The target is a toxin from Sphingomonadales, possibly one domain of it.

Target sequence: MRLELSRKAKADLDDIRDYSVQRFGEARAILYLDPIEQAFRRILQFPESGASRSDLSTELRSISVGRHRLYYRVYAERVRIVRILHHAMEIERHL

Starting antibody Fv, with heavy (H:) and light (L:) chains each numbered sequentially: VH: QVQLVQSGAEVKKPGASVKVSCKASGYIFPGRDINWMRQAPGQGLEWMGWIDPLVRMTTYADKFQGRVTFTLDTSISTAYMELSRLRSDDTAVYYCARANKSPTSHTLDYWGQGTLVTVSS VL: DVVMTQSPLSLPVTLGQPASISCRSSQSLLYDDGYSALHWYLQKPGQSPQLLIYLASKRASGVPDRFSGSGSGTDFTLKISRVEAEDVGVYYCMQGVEYPDTFGQGTKLEIK

The predicted pose of the binder on its target:
């Protein structure tokens, strides 16, 4: 079982990184990303622990991490992070 | 200023491996992912993948999966690309490039000078 | 994979005249908020590629305003209003919507 990012999820992550650097400086931005990296490890260890979001899309799951929500899908040999969105964003516009 | 300086040209035989280095300066190196591209003689650019140390992830284009490895040595601000089981059609200039920042974070802002790898028998 | 198709592949231009390069993708490059994840790079002779246009229409820092990008979805255009000698090189479009990131074949701009 391996973890991968969709192209859009990578862009979401990079935007979070750059916002944090702009607001807090590079050293503190590294710490801001630790919870997200830890959530990736937890999802990989317990892939079905996230809340079902079949209401939005087939087989979609989510978990909250700080001010963000990770959206992901579980496949036979991998977990794909689909999006990483701030909780104030409307998910339907970004899926 | 931001610079990416790559190792020098290499000549290899088929079946060998090559390891290209990419030394970064002018920014906090582990803060951004490094992408690798190649360009065969007279051909266009081809994306090979990236390494992102902050989330401890790598992505390889399927074409290179199983033959390429990206690594970092943050103590000397250096990224590496190793390509194994070389074939003559791996002859190319190999580039490293840094991921840009927002709003251009989907793009590559600084590129290394390129490293020519020639594979011939 | 997303296939990026450029035309023309060779573009001889007289100095001071306009130039236009087309890029078409095999699928939509639309991104959040209506932007398209389509980027243009220029590789001058003997140099590494450099970013020219991002998100279809936004000029990168230091890029002269004679360069403009347009298009959305699957069809994109790079225009140079008046070609200068320093504009010689190979122009690539690139999509950033799906892995693997893919480039067009390149358009070689030359002064005739």
């Amino acid at each position: 079982m391996r973890l991968e990012l969709s192209r859009k999820a990578k862009a979401d992550l990079d935007d979070i990184r750059d916002y944090s650097v702009q607001r807090f400086g590079e050293a503190r931005a590294i710490l801001y990303l630790d919870p997200i990296e830890q959530a990736f490890r937890r999802i990989l260890q317990f892939p079905e622990s996230g809340a079902s979001r079949s209401d939005l899309s087939t087989e979609l799951r989510s978990i909250s991490v700080g001010r963000h929500r990770l959206y992901y899908r579980v496949y036979a040999e991998r977990v794909r992070i689909v999006r990483i969105l701030h909780h104030a964003m409307e998910i339907e516009r970004h899926l | 200023q931001v610079q990416l300086v790559q190792s020098g040209a290499e000549v290899k035989k088929p079946g060998a491996s090559v390891k290209v280095s990419c030394k970064a300066s002018g920014y906090i190196f582990p803060g951004r992912d490094i992408n690798w591209m190649r360009q065969a003689p007279g051909q266009g650019l081809e994306w090979m993948g990236w390494i992102d140390p902050l989330v401890r992830m790598t992505t390889y284009a399927d074409k290179f999966q199983g033959r390429v490895t990206f690594t970092l040595d943050t103590s000397i601000s250096t990224a590496y690309m190793e390509l194994s089981r070389l074939r003559s059609d791996d002859t190319a200039v190999y580039y490293c490039a840094r991921a840009n920042k927002s709003p251009t974070s989907h793009t590559l802002d600084y590129w290394g000078q390129g490293t020519l790898v020639t594979v011939s028998s | 994979d997303v296939v990026m198709t450029q035309s023309p592949l060779s573009l001889p231009v007289t100095l001071g005249q306009p130039a236009s390069i087309s890029c078409r993708s095999s699928q939509s490059l639309l991104y959040d908020d209506g932007y398209s994840a389509l980027h243009w790079y220029l590789q001058k002779p003997g140099q590494s590629p450099q970013l020219l246009i991002y998100l279809a229409s936004k000029r990168a820092s230091g890029v002269p305003d004679r360069f403009s990008g347009s298009g959305s979805g699957t069809d994109f255009t790079l225009k140079i209003s008046r070609v200068e000698a320093e504009d010689v090189g190979v122009y690539y479009c690139m999509q950033g919507v799906e892995y693997p990131d893919t480039f067009g074949q390149g358009t070689k701009l030359e002064i005739k």

All structures and effects described here are computed predictions, with no binding measurements behind them.

## Mutant 1

Mutating H:threonine 104 to aspartate has a favorable predicted effect on binding, and this mutant becomes the baseline. Neither side chain at this CDR-H3 position contacts the target steadily, so the benefit is probably indirect. H:Ser105 gains a hydrogen bond to target Asp14 and H:Asp62 a salt bridge to target Arg2, while H:His106 loses its backbone hydrogen bond to target Arg7.

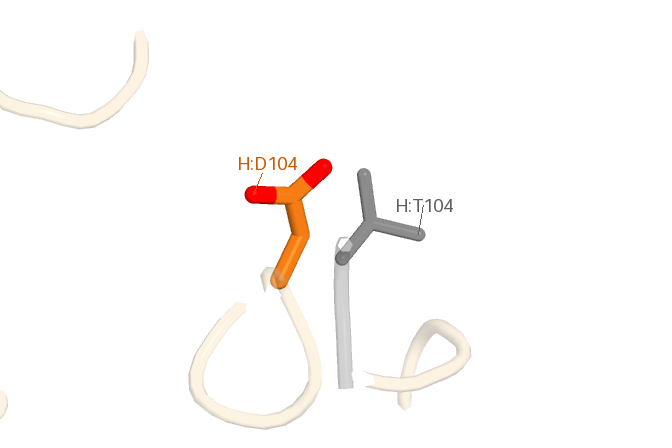
H:threonine 104 (gray) to aspartate (orange), with no target residue (blue in other close-ups) near enough to draw. Each close-up shows one of several predicted models, with close polar atoms joined by dashes; some don't hold up in repeat predictions, and the text doesn't count them.

## Mutant 2

Introducing H:aspartate 52 to leucine and H:arginine 56 to glycine greatly decreases predicted affinity. In CDR-H2, H:Leu52 trades salt bridges with target Lys10 and Arg17 for packing against target Leu13. H:Gly56 loses glancing contacts with target Ile30 and Glu37 and may loosen the loop. The two effects cannot be separated.

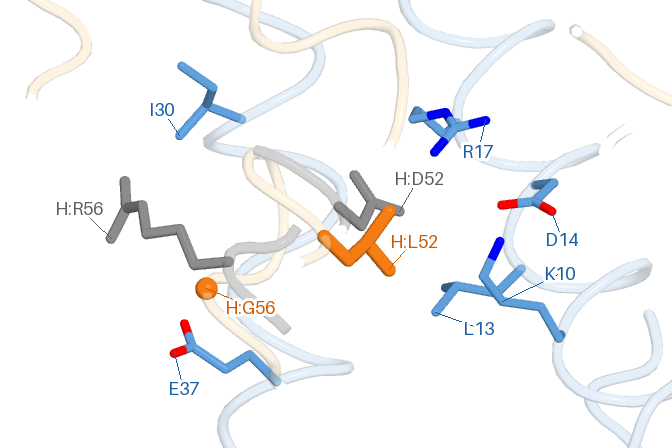
H:aspartate 52 to leucine and H:arginine 56 to glycine, with target Lys10, Leu13, Arg17 and Glu37.

## Mutant 3

The modelled effect of H:serine 102 to threonine with H:histidine 106 to tyrosine is a large reduction in binding. In CDR-H3, H:Ser102 hydrogen-bonds to target Asp15 and, through the backbone, Asp18, whereas threonine holds no stable contact. H:Tyr106 bonds to target Asp14 as H:Ser105 lets go of it. The bulkier pair may fit this acidic helix poorly.

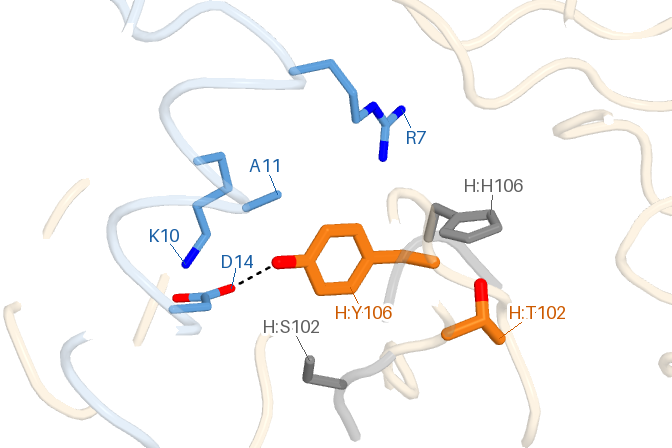
H:serine 102 to threonine and H:histidine 106 to tyrosine near target Arg7, Lys10 and Asp14, with the old binder overlaid on the new pose.

## Mutant 4

Versus the baseline, the mutant combining H:valine 55 to histidine and L:tyrosine 99 to aspartate is predicted to bind much more weakly. In the baseline, H:Val55 rests against target Leu13, and L:Tyr99 in CDR-L3 against target Ser6, Arg7 and Lys10. The mutant cannot be placed reliably, so lost packing is only a possible cause.

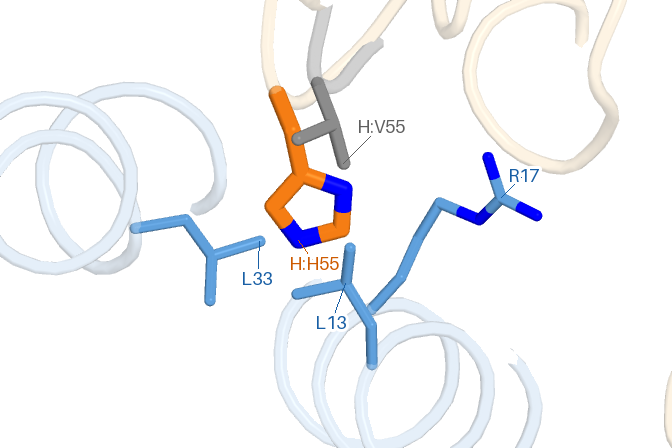
H:valine 55 to histidine, with target Leu13, Arg17 and Leu33.

## Mutant 5

Pairing H:tryptophan 50 to aspartate with L:tyrosine 99 to aspartate is strongly unfavorable for predicted binding. H:Trp50 in CDR-H2 ordinarily lies against target Leu5 and Lys10. The mutant's binding geometry is uncertain, but small carboxylates probably cannot replace these broad aromatic surfaces, even beside basic target residues.

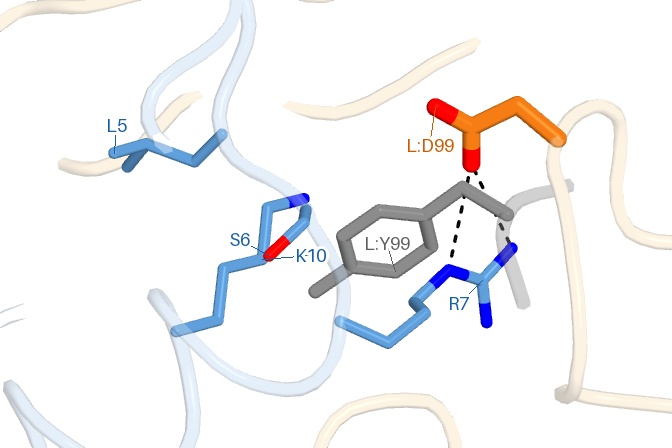
L:tyrosine 99 to aspartate, with target Leu5, Ser6, Arg7 and Lys10.

## Mutant 6

Introducing H:aspartate 52 to arginine and H:valine 55 to tyrosine decreases computed affinity. H:Arg52 forms a salt bridge with target Asp14 but puts positive charge beside target Lys10 and Arg17. Although H:Tyr55 extends its packing to target Arg17, Leu33 and Ile36, the binder shifts and H:Trp50 leaves target Lys10. Repulsion and added bulk may both contribute.

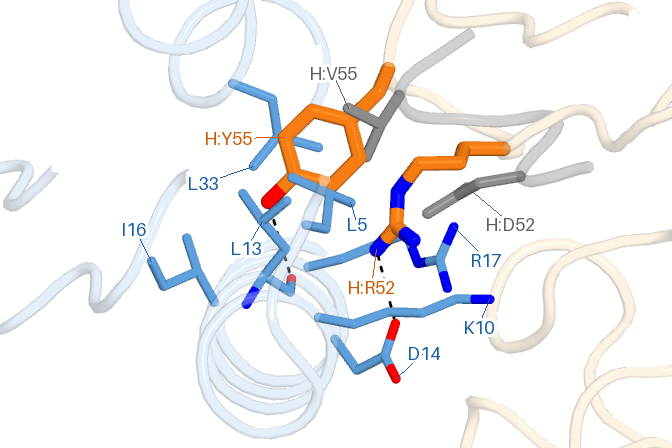
H:aspartate 52 to arginine and H:valine 55 to tyrosine, with target Lys10, Leu13, Asp14 and Arg17.

## Mutant 7

The predicted effect of H:valine 55 to isoleucine, judged against the baseline, is about neutral. The extra carbon adds contact with target Leu33 to the existing one with target Leu13. This hydrophobic patch appears to tolerate the larger side chain, but the baseline keeps valine.

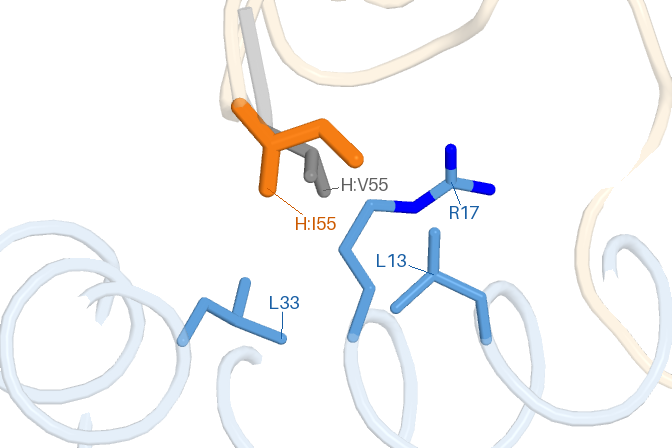
H:valine 55 to isoleucine, with target Leu13, Arg17 and Leu33.

## Mutant 8

With H:tryptophan 50 to aspartate and H:methionine 57 to glutamate, the mutant is expected to be a far weaker binder than the baseline. Both original CDR-H2 residues touch target Leu5, and H:Met57 also meets target Phe40. No dependable complex emerges, plausibly because burying charges against this nonpolar surface is costly.

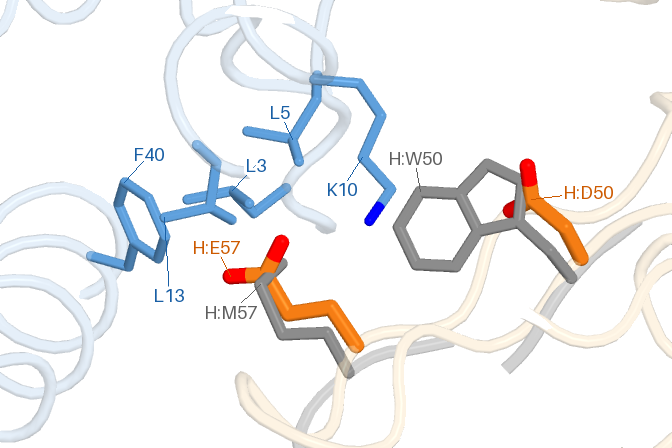
H:tryptophan 50 to aspartate and H:methionine 57 to glutamate, overlaid on the baseline pose near target Leu5, Lys10 and Phe40.

## Mutant 9

Combining H:serine 105 to asparagine with L:tyrosine 31 to phenylalanine is unfavorable for modelled binding. H:Asn105 preserves the hydrogen bond to target Asp14. In CDR-L1, L:Phe31 stays against target Lys8 and also reaches target Ala11. These contacts do not explain the decline.

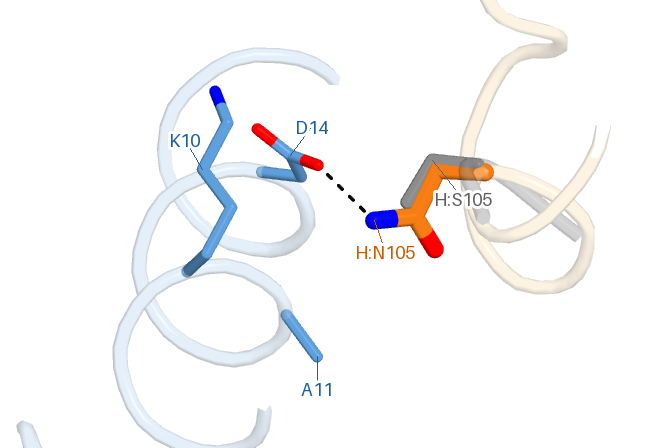
H:serine 105 to asparagine, with target Lys10, Ala11 and Asp14.

## Mutant 10

Introducing H:aspartate 52 to phenylalanine and L:tyrosine 31 to phenylalanine increases predicted affinity, and both mutations join the baseline. H:Phe52 gives up the salt bridges to target Lys10 and Arg17, lies against target Leu13 and Arg17, and removes a negative charge near target Asp14. L:Phe31 adds contact with target Arg7, while H:Val55 moves from target Leu13 toward Asp34 and Glu37.

An aromatic ring at H:52 may cover enough surface to repay the lost salt bridges, where leucine might not. Neither mutation is tested alone, however, so the credit cannot be assigned.

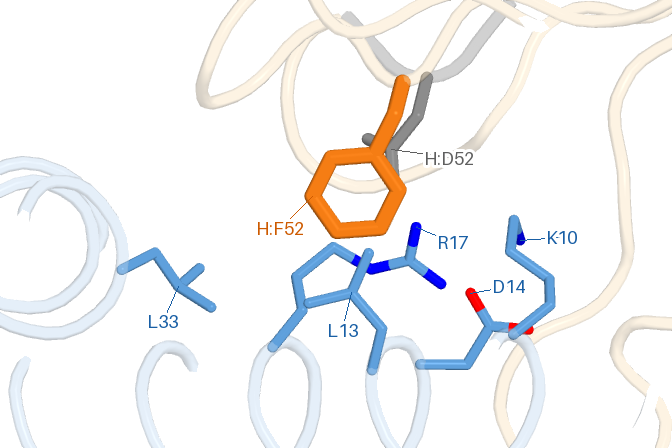
H:aspartate 52 to phenylalanine, with target Lys10, Leu13, Asp14 and Arg17.

## Mutant 11

The computed effect of H:methionine 57 to leucine on binding is roughly neutral, and methionine stays. Leucine retains contact with target Phe40 but loses target Leu13 and Glu37, suggesting that nonpolar contact with the ring is the more important part.

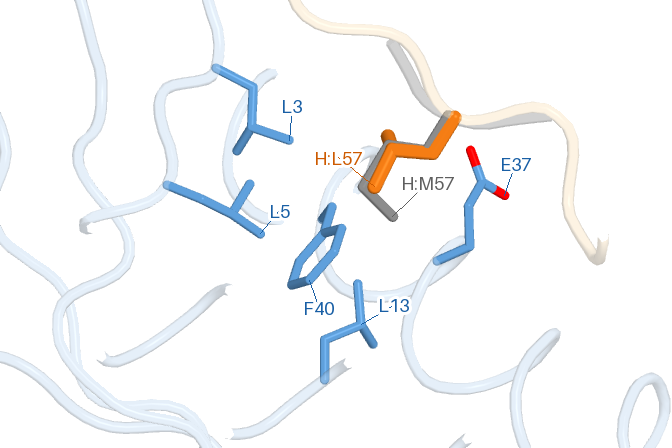
H:methionine 57 to leucine, with target Leu13, Glu37 and Phe40.

## Mutant 12

Versus the baseline, the H:alanine 99 to glutamate mutant is predicted to be much the weaker binder. Alanine at this CDR-H3 position makes no lasting contact. Glutamate gains a salt bridge to target Lys10 but sits near target Asp14, and H:Ser102 loses packing against target Asp15 and Asp18. Repulsion or crowding probably outweighs the new ion pair.

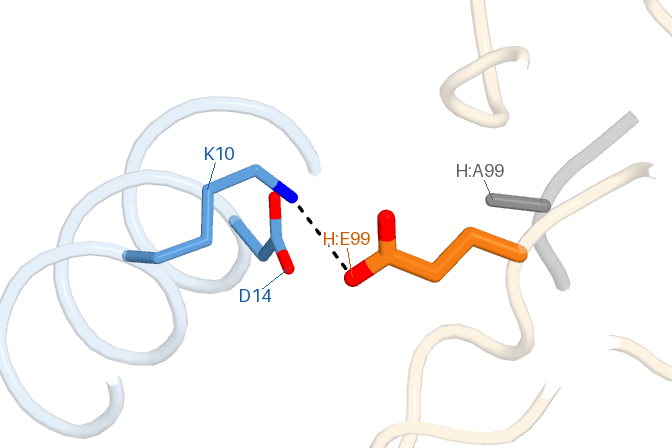
H:alanine 99 to glutamate, with target Lys10 and Asp14.

## Mutant 13

Mutating H:arginine 32 to lysine is strongly unfavorable for predicted binding. Both side chains at this CDR-H1 position only graze target Arg17, so direct contacts offer no explanation. Elsewhere, H:Leu54 loses target Ala29, H:Val55 loses target Asp34, and the salt bridge from H:Asp62 to target Arg2 breaks. Arginine may help hold the binding loops in place.

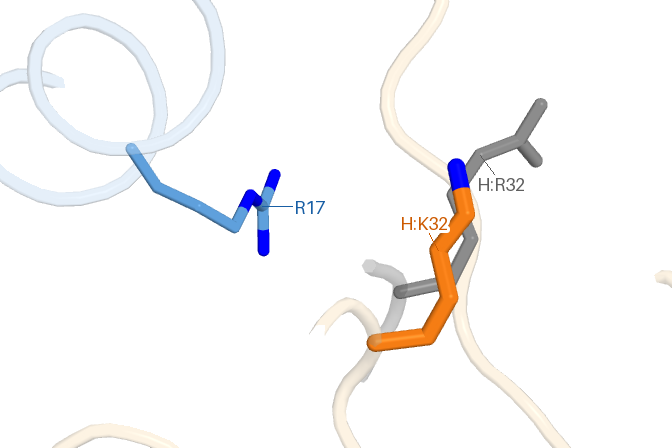
H:arginine 32 to lysine, with target Arg17.

## Mutant 14

Introducing H:proline 30 to valine with H:arginine 32 to lysine sharply decreases modelled affinity. H:Val30 touches target Glu26 as proline does, H:Lys32 still only brushes target Arg17, and H:Val55 again loses target Asp34. The lysine alone could account for the decline, and valine does not rescue it.

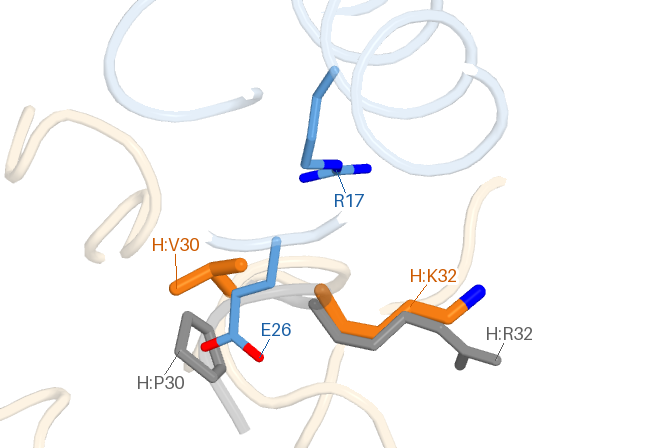
H:proline 30 to valine and H:arginine 32 to lysine, with target Arg17 and Glu26.

## Mutant 15

The predicted effect of H:valine 55 to isoleucine with H:methionine 57 to leucine is an improvement in binding, and both are kept. H:Ile55 holds target Leu33 and Glu37 but releases Asp34. H:Leu57 keeps target Phe40 and exchanges Leu13 and Glu37 for Leu5.

Each mutation alone is about neutral, so the two may fit the hydrophobic surface better together. Isoleucine's single test precedes H:Phe52, however, so its value could instead depend on that neighbor.

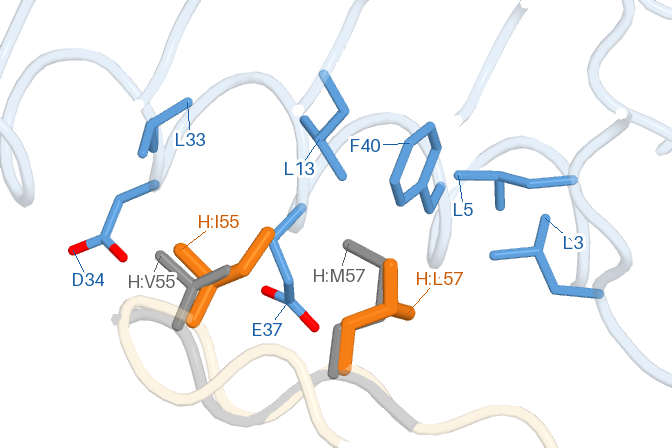
H:valine 55 to isoleucine and H:methionine 57 to leucine, with target Leu5, Leu33, Glu37 and Phe40.

## What the predictions favor

Mutant 15 is the best design overall, with a confidently modelled interface and far better predicted binding than the start. It carries H:Phe52, H:Ile55, H:Leu57, H:Asp104 and L:Phe31.

Final sequence: VH: QVQLVQSGAEVKKPGASVKVSCKASGYIFPGRDINWMRQAPGQGLEWMGWIFPLIRLTTYADKFQGRVTFTLDTSISTAYMELSRLRSDDTAVYYCARANKSPDSHTLDYWGQGTLVTVSS VL: DVVMTQSPLSLPVTLGQPASISCRSSQSLLFDDGYSALHWYLQKPGQSPQLLIYLASKRASGVPDRFSGSGSGTDFTLKISRVEAEDVGVYYCMQGVEYPDTFGQGTKLEIK

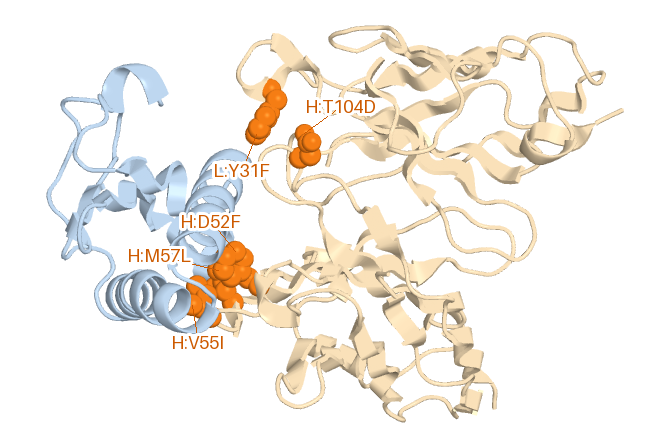
The final complex, with the target pale blue, the binder pale orange and the mutated side chains as orange spheres.

The predictions favor a hydrophobic CDR-H2: aromatics at H:50 and H:52 against target Lys10, Leu13 and Arg17, and aliphatic residues at H:54, H:55 and H:57 across target Leu5, Ile30, Leu33 and Phe40. Small hydrogen-bonding residues at H:102 and H:105 suit target Asp14, Asp15 and Asp18, with H:Asp104 apparently helping indirectly. Aromatics at L:31 and L:99, alongside L:Asp32 and L:Asp101, engage target Arg7 and Lys8, while H:Asp33 pairs with target Lys10 and Arg17.

The clearest changes to avoid are glutamate at H:99 and lysine at H:32. Paired mutations also argue, less directly, against acids at H:50, H:57 and L:99, arginine at H:52, and bulkier residues at H:102, H:105 and H:106.